Fitting a minibinder to a DUF7683 domain

Acidic side chains, aromatic rings and exposed loop backbone make different demands on a binding partner. Covering a ring is usually favorable, but covering a charge or a backbone carbonyl strips away water that needs replacing. A site on the DUF7683 domain-containing protein from Hyphomicrobiales presents all of these close together, and here a helical minibinder of 69 residues has to accommodate them.

Target sequence: MGIYLVVSLFQRDGDGLTNMLQLEESDLQFFRETLNVPEEDPLLYGEYQINPEANEKIYQRYGFKLDLDKYDCFAGYKTDKL

Starting binder: SMVVKFILKELSELIKKLKEGEKISKRSIAMFFFGLFELFKKYDKPDDDPKEIANILLKFADIKMKYFN

A model of the two together, with the target as the first chain:
Amino acid sequence: MGIYLVVSLFQRDGDGLTNMLQLEESDLQFFRETLNVPEEDPLLYGEYQINPEANEKIYQRYGFKLDLDKYDCFAGYKTDKL
Amino acid sequence: SMVVKFILKELSELIKKLKEGEKISKRSIAMFFFGLFELFKKYDKPDDDPKEIANILLKFADIKMKYFN
Repeated sequence: MGIYLVVSLFQRDGDGLTNMLQLEESDLQFFRETLNVPEEDPLLYGEYQINPEANEKIYQRYGFKLDLDKYDCFAGYKTDKL
Repeated sequence: SMVVKFILKELSELIKKLKEGEKISKRSIAMFFFGLFELFKKYDKPDDDPKEIANILLKFADIKMKYFN
């Protein structure tokens, strides 16, 4: 399956996407549960903001934290291919 | 439901603006999608039509493919 799942980081004080973290298919279920993704959108066609509670779970799972004071962070499906 | 129809209308208006060449930032699109899905997550869906749900998801995917990179 060619899912292109990412966490997108948008500067809160700017307009642009600063960074993008590509996720593996094995990360999908963790993000679905952590962000309470509706069963109707199992592949994250929506956009799901990462709040501080979710960020703590990310830290426990992966060992890094997103800087939510600086960035608005969203998990979602993305394709930039034709 | 009225919420599903509202979401479909809002997505159709966004698609129209984007086809007409209006410049809308990727951050604004992401915040817009987040707001619509927060409304969708909180709404009671006793009369949701599966075809309308699929249409919402297809419109999200289409916008992401064309405009959200």

All structures and binding effects here are computed estimates, untested by experiment. Each round mutates the running best, and only mutations that improve on it are carried forward. Binder residues go by position, while a letter joined to a number always means a target residue.

Round 1. The first variant changes F to N at position 34 and F to M at position 37, both in the second helix. The starting binder has no reliable placement, so the old contacts are unknown. Predicted binding strength is far higher, and this variant becomes the running best. The asparagine hydrogen-bonds to the backbone of target Q49 and touches F74, while the methionine lies against P38 and Y48. Slimmer side chains may let the helix settle, though neither mutation can be credited separately.

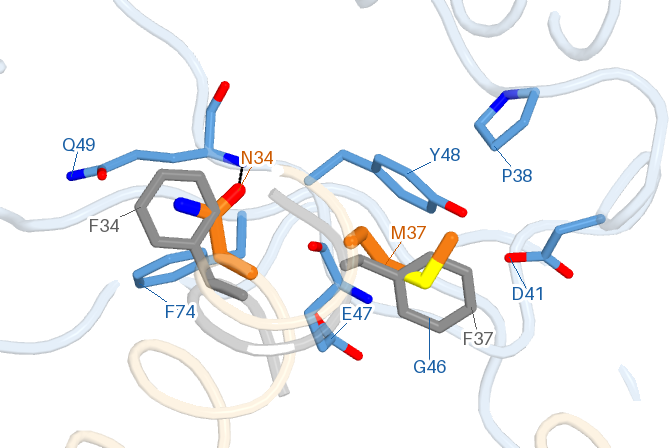
F to N at position 34 and F to M at position 37 near target P38, Y48, Q49 and F74, with old side chains gray, new ones orange and target residues blue. In every panel, a dashed line is a polar contact in that particular model; the text follows the consensus of the predictions, so the two can differ.

Round 2. Next come M to N at position 37 and M to R at position 65. The first methionine touches target P38 and Y48; the other, in the third helix, touches M1, T79 and L82. Placed in the running best, the pair shifts modeled binding very unfavorably. The asparagine keeps Y48 and bonds to the E47 backbone but loses P38, and the arginine finds no lasting partner. Lost nonpolar contact at either position could be responsible.

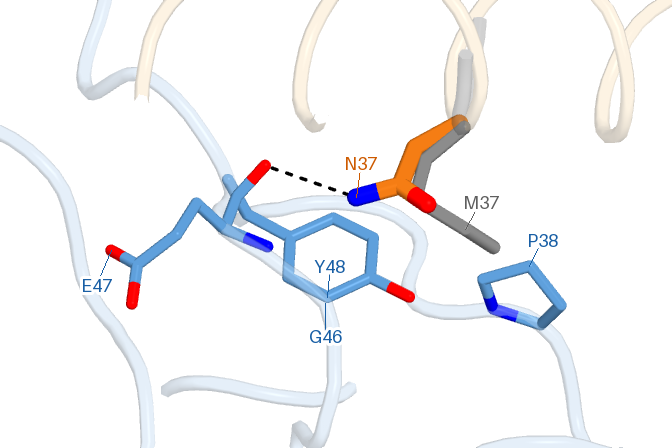
M to N at position 37, beside target P38, E47 and Y48.

Round 3. A to I at position 61 enlarges a third-helix residue that meets target Y45 and Y77. After this mutation, the binder is expected to show about the same affinity as the running best, so alanine stays. Isoleucine meets the same tyrosines, and its extra carbons appear to add little.

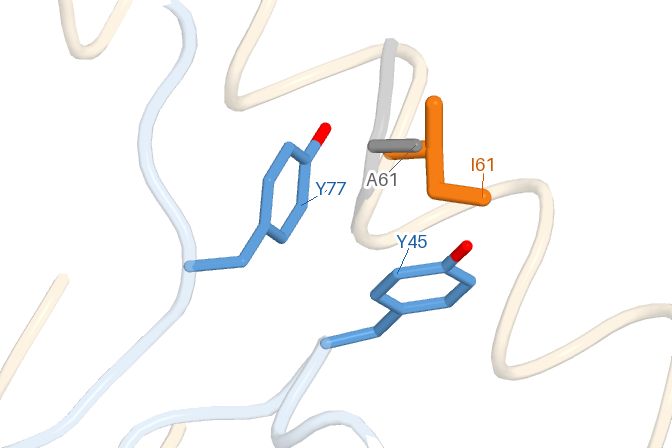
A to I at position 61, beside target Y45 and Y77.

Round 4. F to Y at position 60 accompanies F to W at position 68. The former ring, on the third helix, rests on target Y45 and G46, and the latter, in the tail, on F10 and E47. Computed binding strength is far lower than for the running best. Tyrosine adds a hydrogen bond to E47, but tryptophan retains only F10. The lysine at position 41 also leaves Y48, and the one at position 64 loses its bond to the L44 backbone. The larger rings may disturb their neighbors' fit.

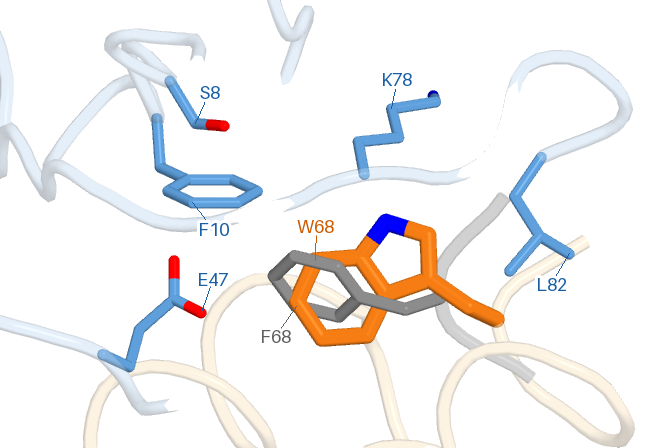
F to W at position 68, near target F10, E47 and K78.

Round 5. F to H at position 60 alters only the ring lying on target Y45 and G46. In the running best, it moves predicted binding sharply downward. The binder no longer has a dependable placement, so new contacts cannot be read. A smaller, more polar ring probably covers this patch poorly.

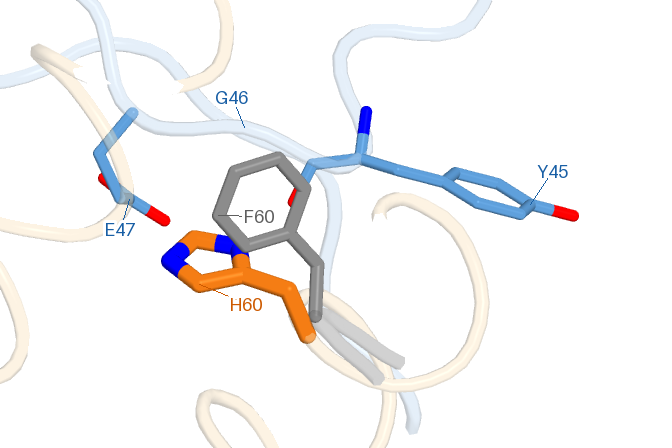
F to H at position 60, overlaid on the earlier pose near target Y45, G46 and E47.

Round 6. On the second helix, A to E at position 30 comes with F to L at position 33. The alanine sits against target F10 and F74, and the phenalanine against E47. After both mutations, the binder is predicted to lose much of its affinity, and its placement becomes uncertain. Pushing a larger, charged group between aromatic rings is a plausible cause, although the leucine may contribute.

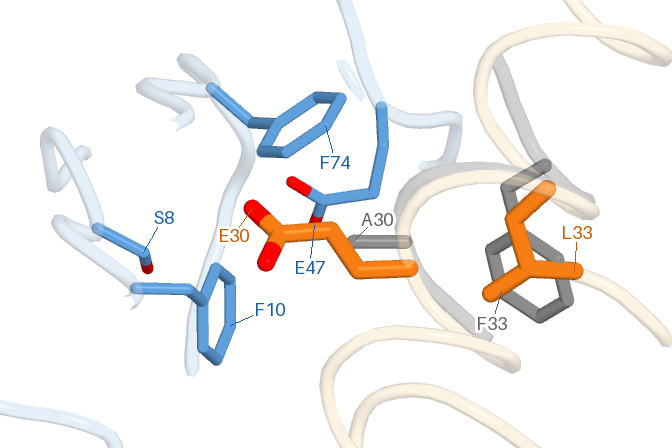
A to E at position 30 and F to L at position 33, overlaid on the earlier pose near target F10, E47 and F74.

Round 7. This round changes R to K at position 27, in the second helix, and D to K at position 44, in the following loop. The arginine touches target F10 and forms a salt bridge with D72, while the aspartate lies near the similarly charged E40. Binding strength is predicted to be higher, and both mutations join the running best. Position 27 keeps its partners, adds D15 and hydrogen-bonds to the backbone of Q11, R12 and G14. Position 44 now forms a salt bridge with E40. Either improvement could outweigh the contact lost between position 41 and Y48.

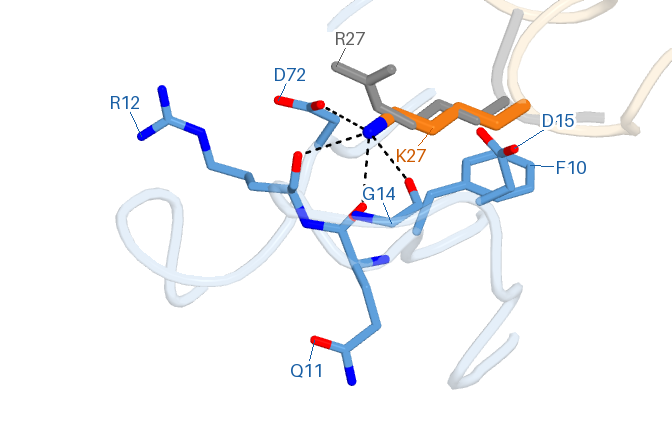
R to K at position 27, with target F10, Q11, R12, G14, D15 and D72.

Round 8. A to K at position 30 is paired with K to D at position 64. The alanine faces target F10 and F74. The original lysine, on the third helix, forms a salt bridge with E47 and hydrogen-bonds to the backbone of L44, Y45, G46 and Y77. Together the mutations shift computed binding very unfavorably, leaving no trustworthy bound structure. Aspartate would likely repel E47, and lysine may crowd the rings, but these effects cannot be separated.

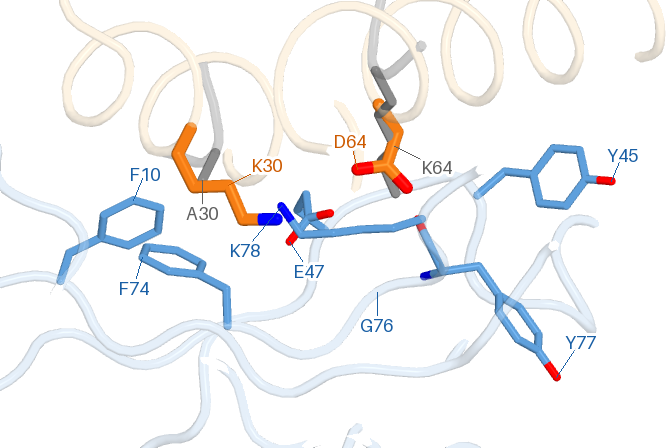
K to D at position 64 and A to K at position 30, overlaid on the earlier pose near target F10, E47, F74 and Y77.

Round 9. L to Y at position 57 replaces a third-helix residue touching target D41 and Y45. After this mutation, the binder is expected to lose affinity relative to the running best. Tyrosine keeps those partners and reaches E40, and position 41 regains Y48. However, position 44 no longer rests against E40, nor position 61 against Y45. The ring may be too bulky to fit without displacing its neighbors.

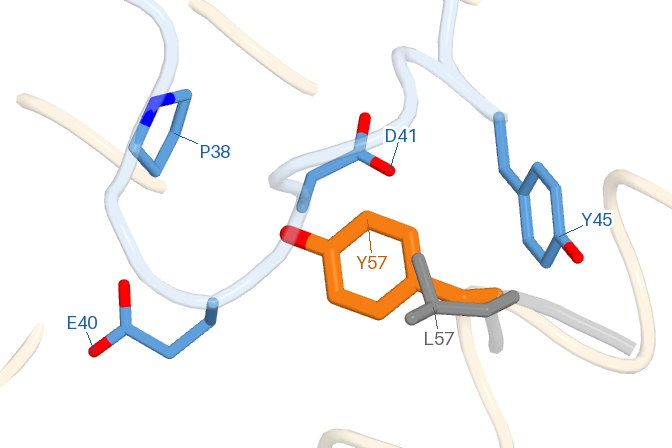
L to Y at position 57, beside target E40, D41 and Y45.

Round 10. F to Q at position 40 exchanges a second-helix ring that covers target P38 and E40 for an amide. Modeled binding strength is lower than for the running best. Glutamine only grazes those residues, although position 30 picks up E47. A polar group may be a poor match for the nonpolar ring of a proline.

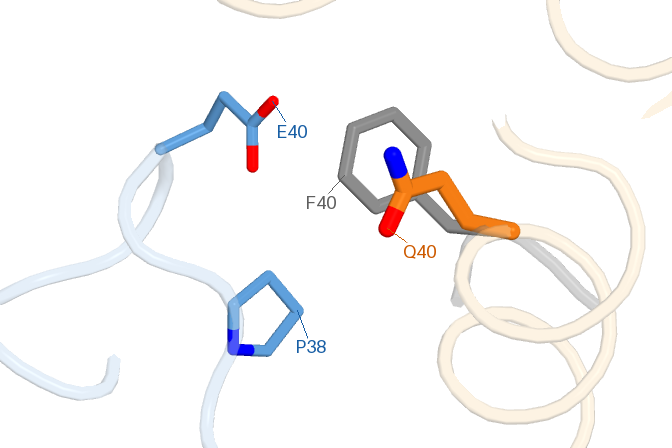
F to Q at position 40, beside target P38 and E40.

Round 11. F to R at position 40 comes with L to V at position 57, changing the residues against target P38 and E40 and against D41 and Y45, respectively. Placed in the running best, they shift predicted binding unfavorably. Arginine forms a salt bridge with E40, and valine keeps leucine's partners. Positions 30 and 33 gain contacts around E47, but position 30 loses F10, and positions 37, 40 and 41 all lose P38. The new charge pair apparently fails to repay that lost packing.

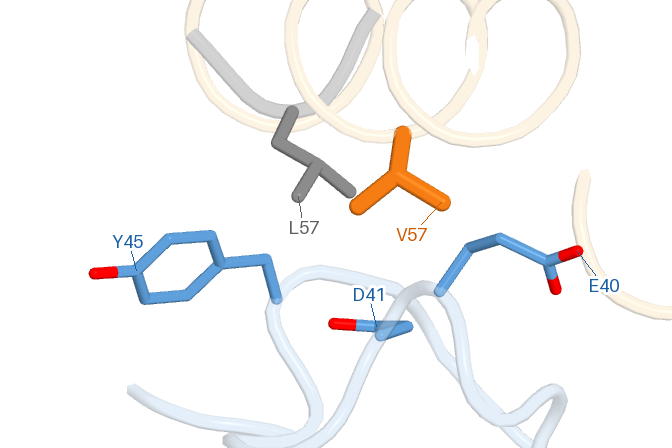
L to V at position 57, beside target E40, D41 and Y45.

Round 12. S to T at position 25 adds a methyl group to a loop residue touching target D15. Afterward, predicted affinity is about level with the running best, and serine stays. Threonine also touches D15, and its methyl seems to find nothing more to do.

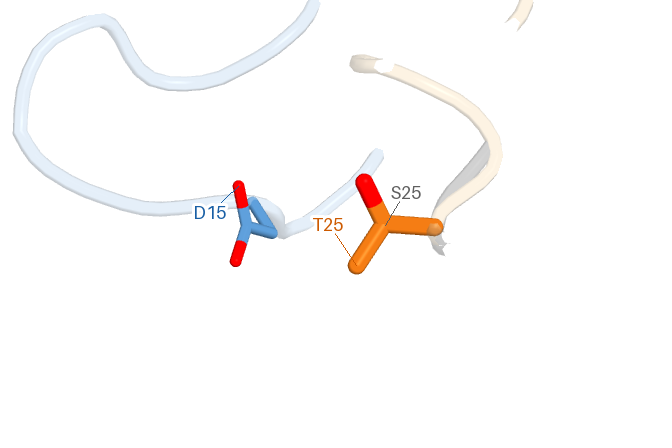
S to T at position 25, beside target D15.

Round 13. K to V at position 64 replaces the lysine that pairs with target E47 and bonds to the surrounding backbone. Predicted binding strength falls far below that of the running best, and no convincing placement remains. This single mutation isolates the lysine's importance, probably because a short hydrocarbon supplies neither its reach nor its charged hydrogen-bond donor.

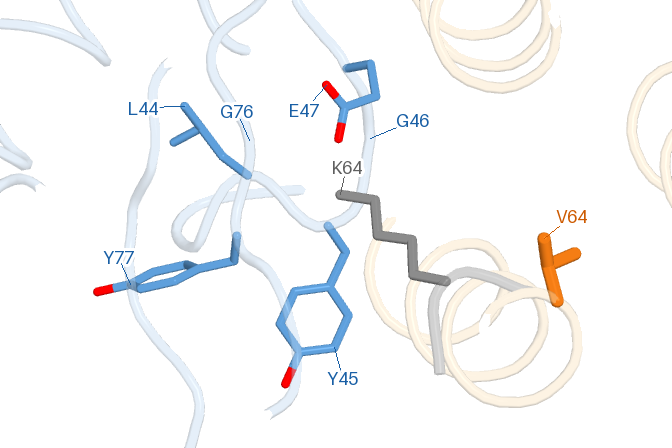
K to V at position 64, overlaid on the earlier pose near target L44, Y45, G46, E47 and Y77.

Round 14. A to I at position 61, where alanine now touches target Y45, is combined with K to N at position 64, where lysine engages E47 and nearby backbone. In the running best, the pair pushes modeled binding steeply down, and the bound arrangement is unresolved. Since the isoleucine is tolerated in round 3, suspicion falls on asparagine, which can donate hydrogen bonds but is short and uncharged.

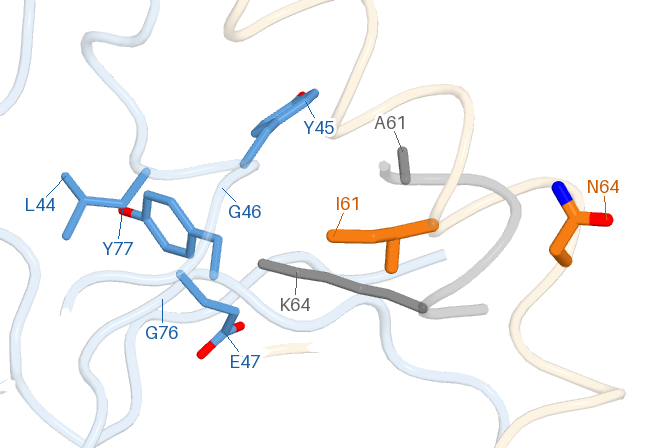
K to N at position 64 and A to I at position 61, overlaid on the earlier pose near target Y45, E47 and Y77.

Round 15. K to M at position 26 changes a second-helix residue lying against target F10. After this mutation, the binder is predicted to gain affinity, and the variant becomes the running best. Methionine touches both F10 and L17, and the backbone at position 61 gains a hydrogen bond to Y77. A flexible, uncharged chain likely suits this hydrophobic patch better.

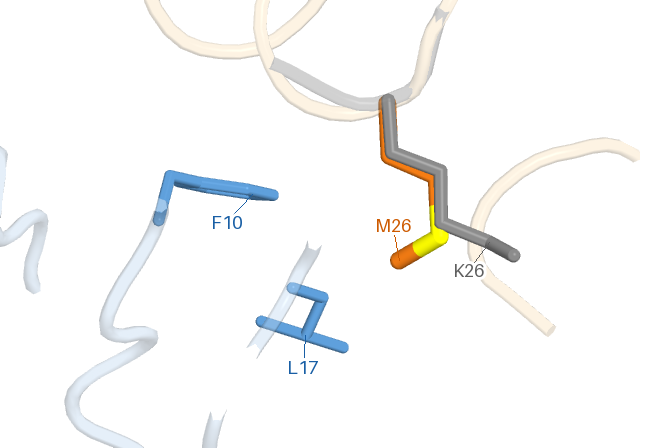
K to M at position 26, beside target F10 and L17.

Round 16. F to L at position 33 now appears alone, replacing the ring against target E47. Computed binding strength is lower than for the running best. Leucine still touches E47, position 34 gains E47 and position 37 gains G46, so the contacts do not explain the loss. The steeper drop in round 6 suggests an added cost from glutamate at position 30, though the background differs.

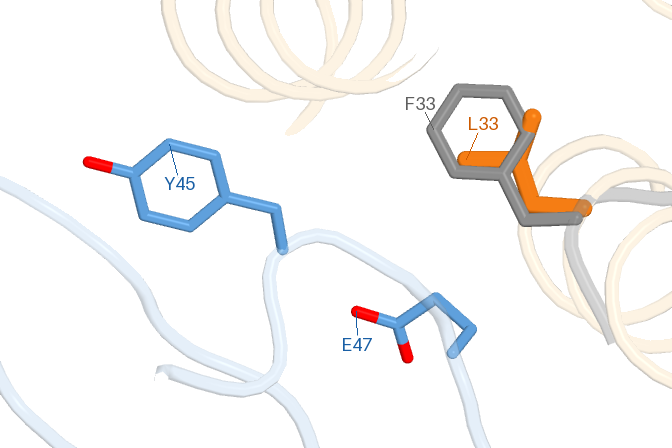
F to L at position 33, beside target Y45 and E47.

Round 17. F to Y at position 40 joins L to Y at position 57. The phenylalanine meets target P38 and E40, and the leucine D41 and Y45. Placed in the running best, the pair moves predicted binding unfavorably. Both tyrosines keep the old partners; the first hydrogen-bonds to E40 and the second also reaches it. Position 30 gains E47, while position 44 stops resting on E40. Crowding from position 57, as inferred in round 9, may be enough to explain this.

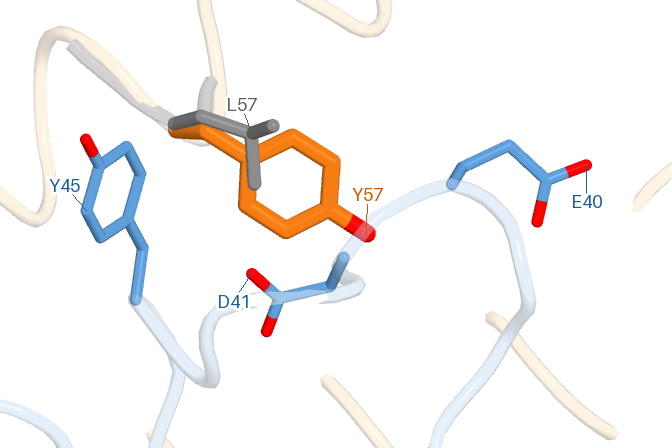
L to Y at position 57, with target E40, D41 and Y45.

Round 18. K to Y at position 64 puts a ring where lysine contacts target E47 and Y77 and bonds to the neighboring backbone. After this mutation, a large loss in affinity is expected, and the binder cannot be placed with confidence. Tyrosine has length, but presumably cannot stand in for a compact, positively charged tip.

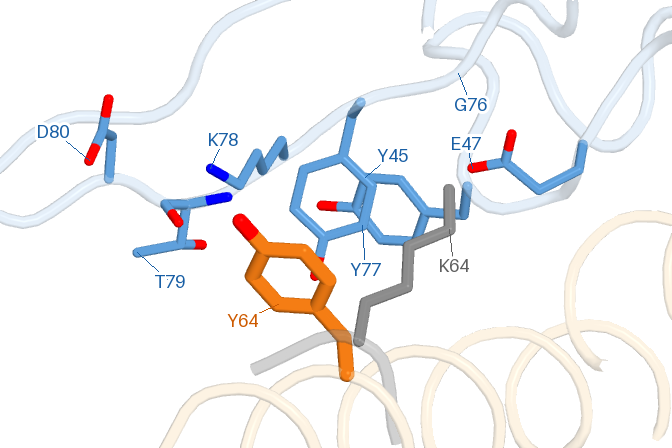
K to Y at position 64, overlaid on the earlier pose near target Y45, E47 and Y77.

Round 19. F to I at position 40 and L to A at position 57 shrink the residues facing target P38 and E40, and D41 and Y45, respectively. Predicted binding strength is about level with the running best, so neither is kept. Isoleucine only brushes P38, while alanine retains leucine's partners. Positions 30, 41 and 50 gain contact with E47, N36 and E40, in that order. These gains may offset lost packing between position 44 and E40 and lost hydrogen bonds from position 61 to Y77 and position 64 to L44.

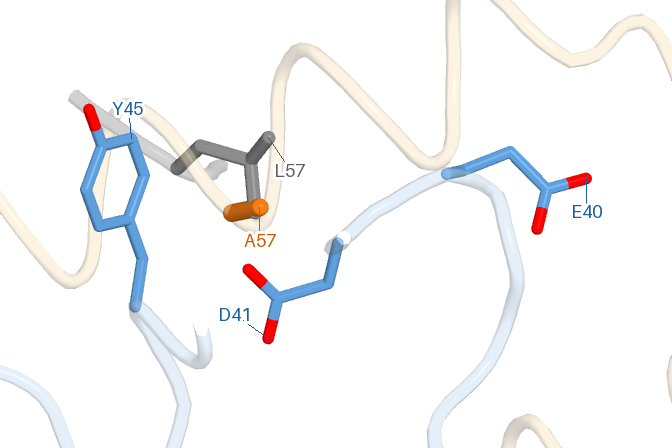
L to A at position 57, beside target E40, D41 and Y45.

The best design overall is the round 15 variant, predicted to bind far better than the start. It carries K to M at position 26, R to K at position 27, F to N at position 34, F to M at position 37 and D to K at position 44.

Final binder: SMVVKFILKELSELIKKLKEGEKISMKSIAMFFNGLMELFKKYKKPDDDPKEIANILLKFADIKMKYFN

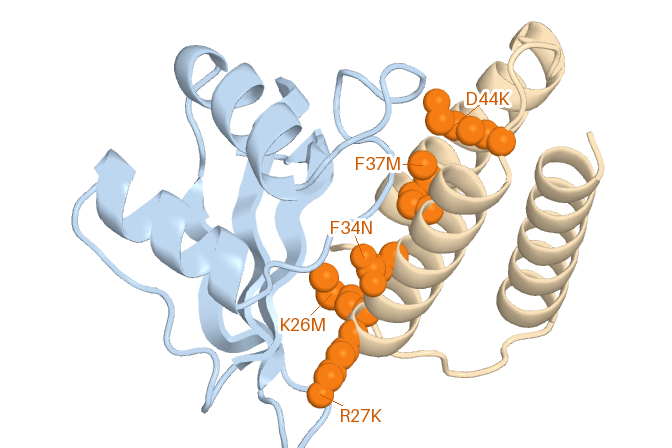
The final complex, with the target pale blue, the binder pale orange and side chains that differ from the start as orange spheres.

For this target, the predictions favor lysines where acidic side chains and loop backbone meet. The clearest case is position 64, beside E47, where every variant with a replacement fares far worse. Lysines at position 27, near D72, and position 44, near E40, are favored as a pair, as are asparagine at position 34 by the Q49 backbone and methionine at position 37 against P38 and Y48.

Around these, the predictions favor nonpolar cover: methionine at position 26 over F10 and L17, phenylalanine at positions 33 and 60, and probably a small residue at position 30. Positions 40 and 57 tolerate smaller nonpolar residues when changed together, and positions 25 and 61 accept modest enlargement. The changes to avoid are histidine at position 60, tyrosine at position 57, polar groups at position 40 and, most likely, large charged groups at position 30. An added hydrogen bond or salt bridge does not ensure better predicted binding when the surrounding packing suffers.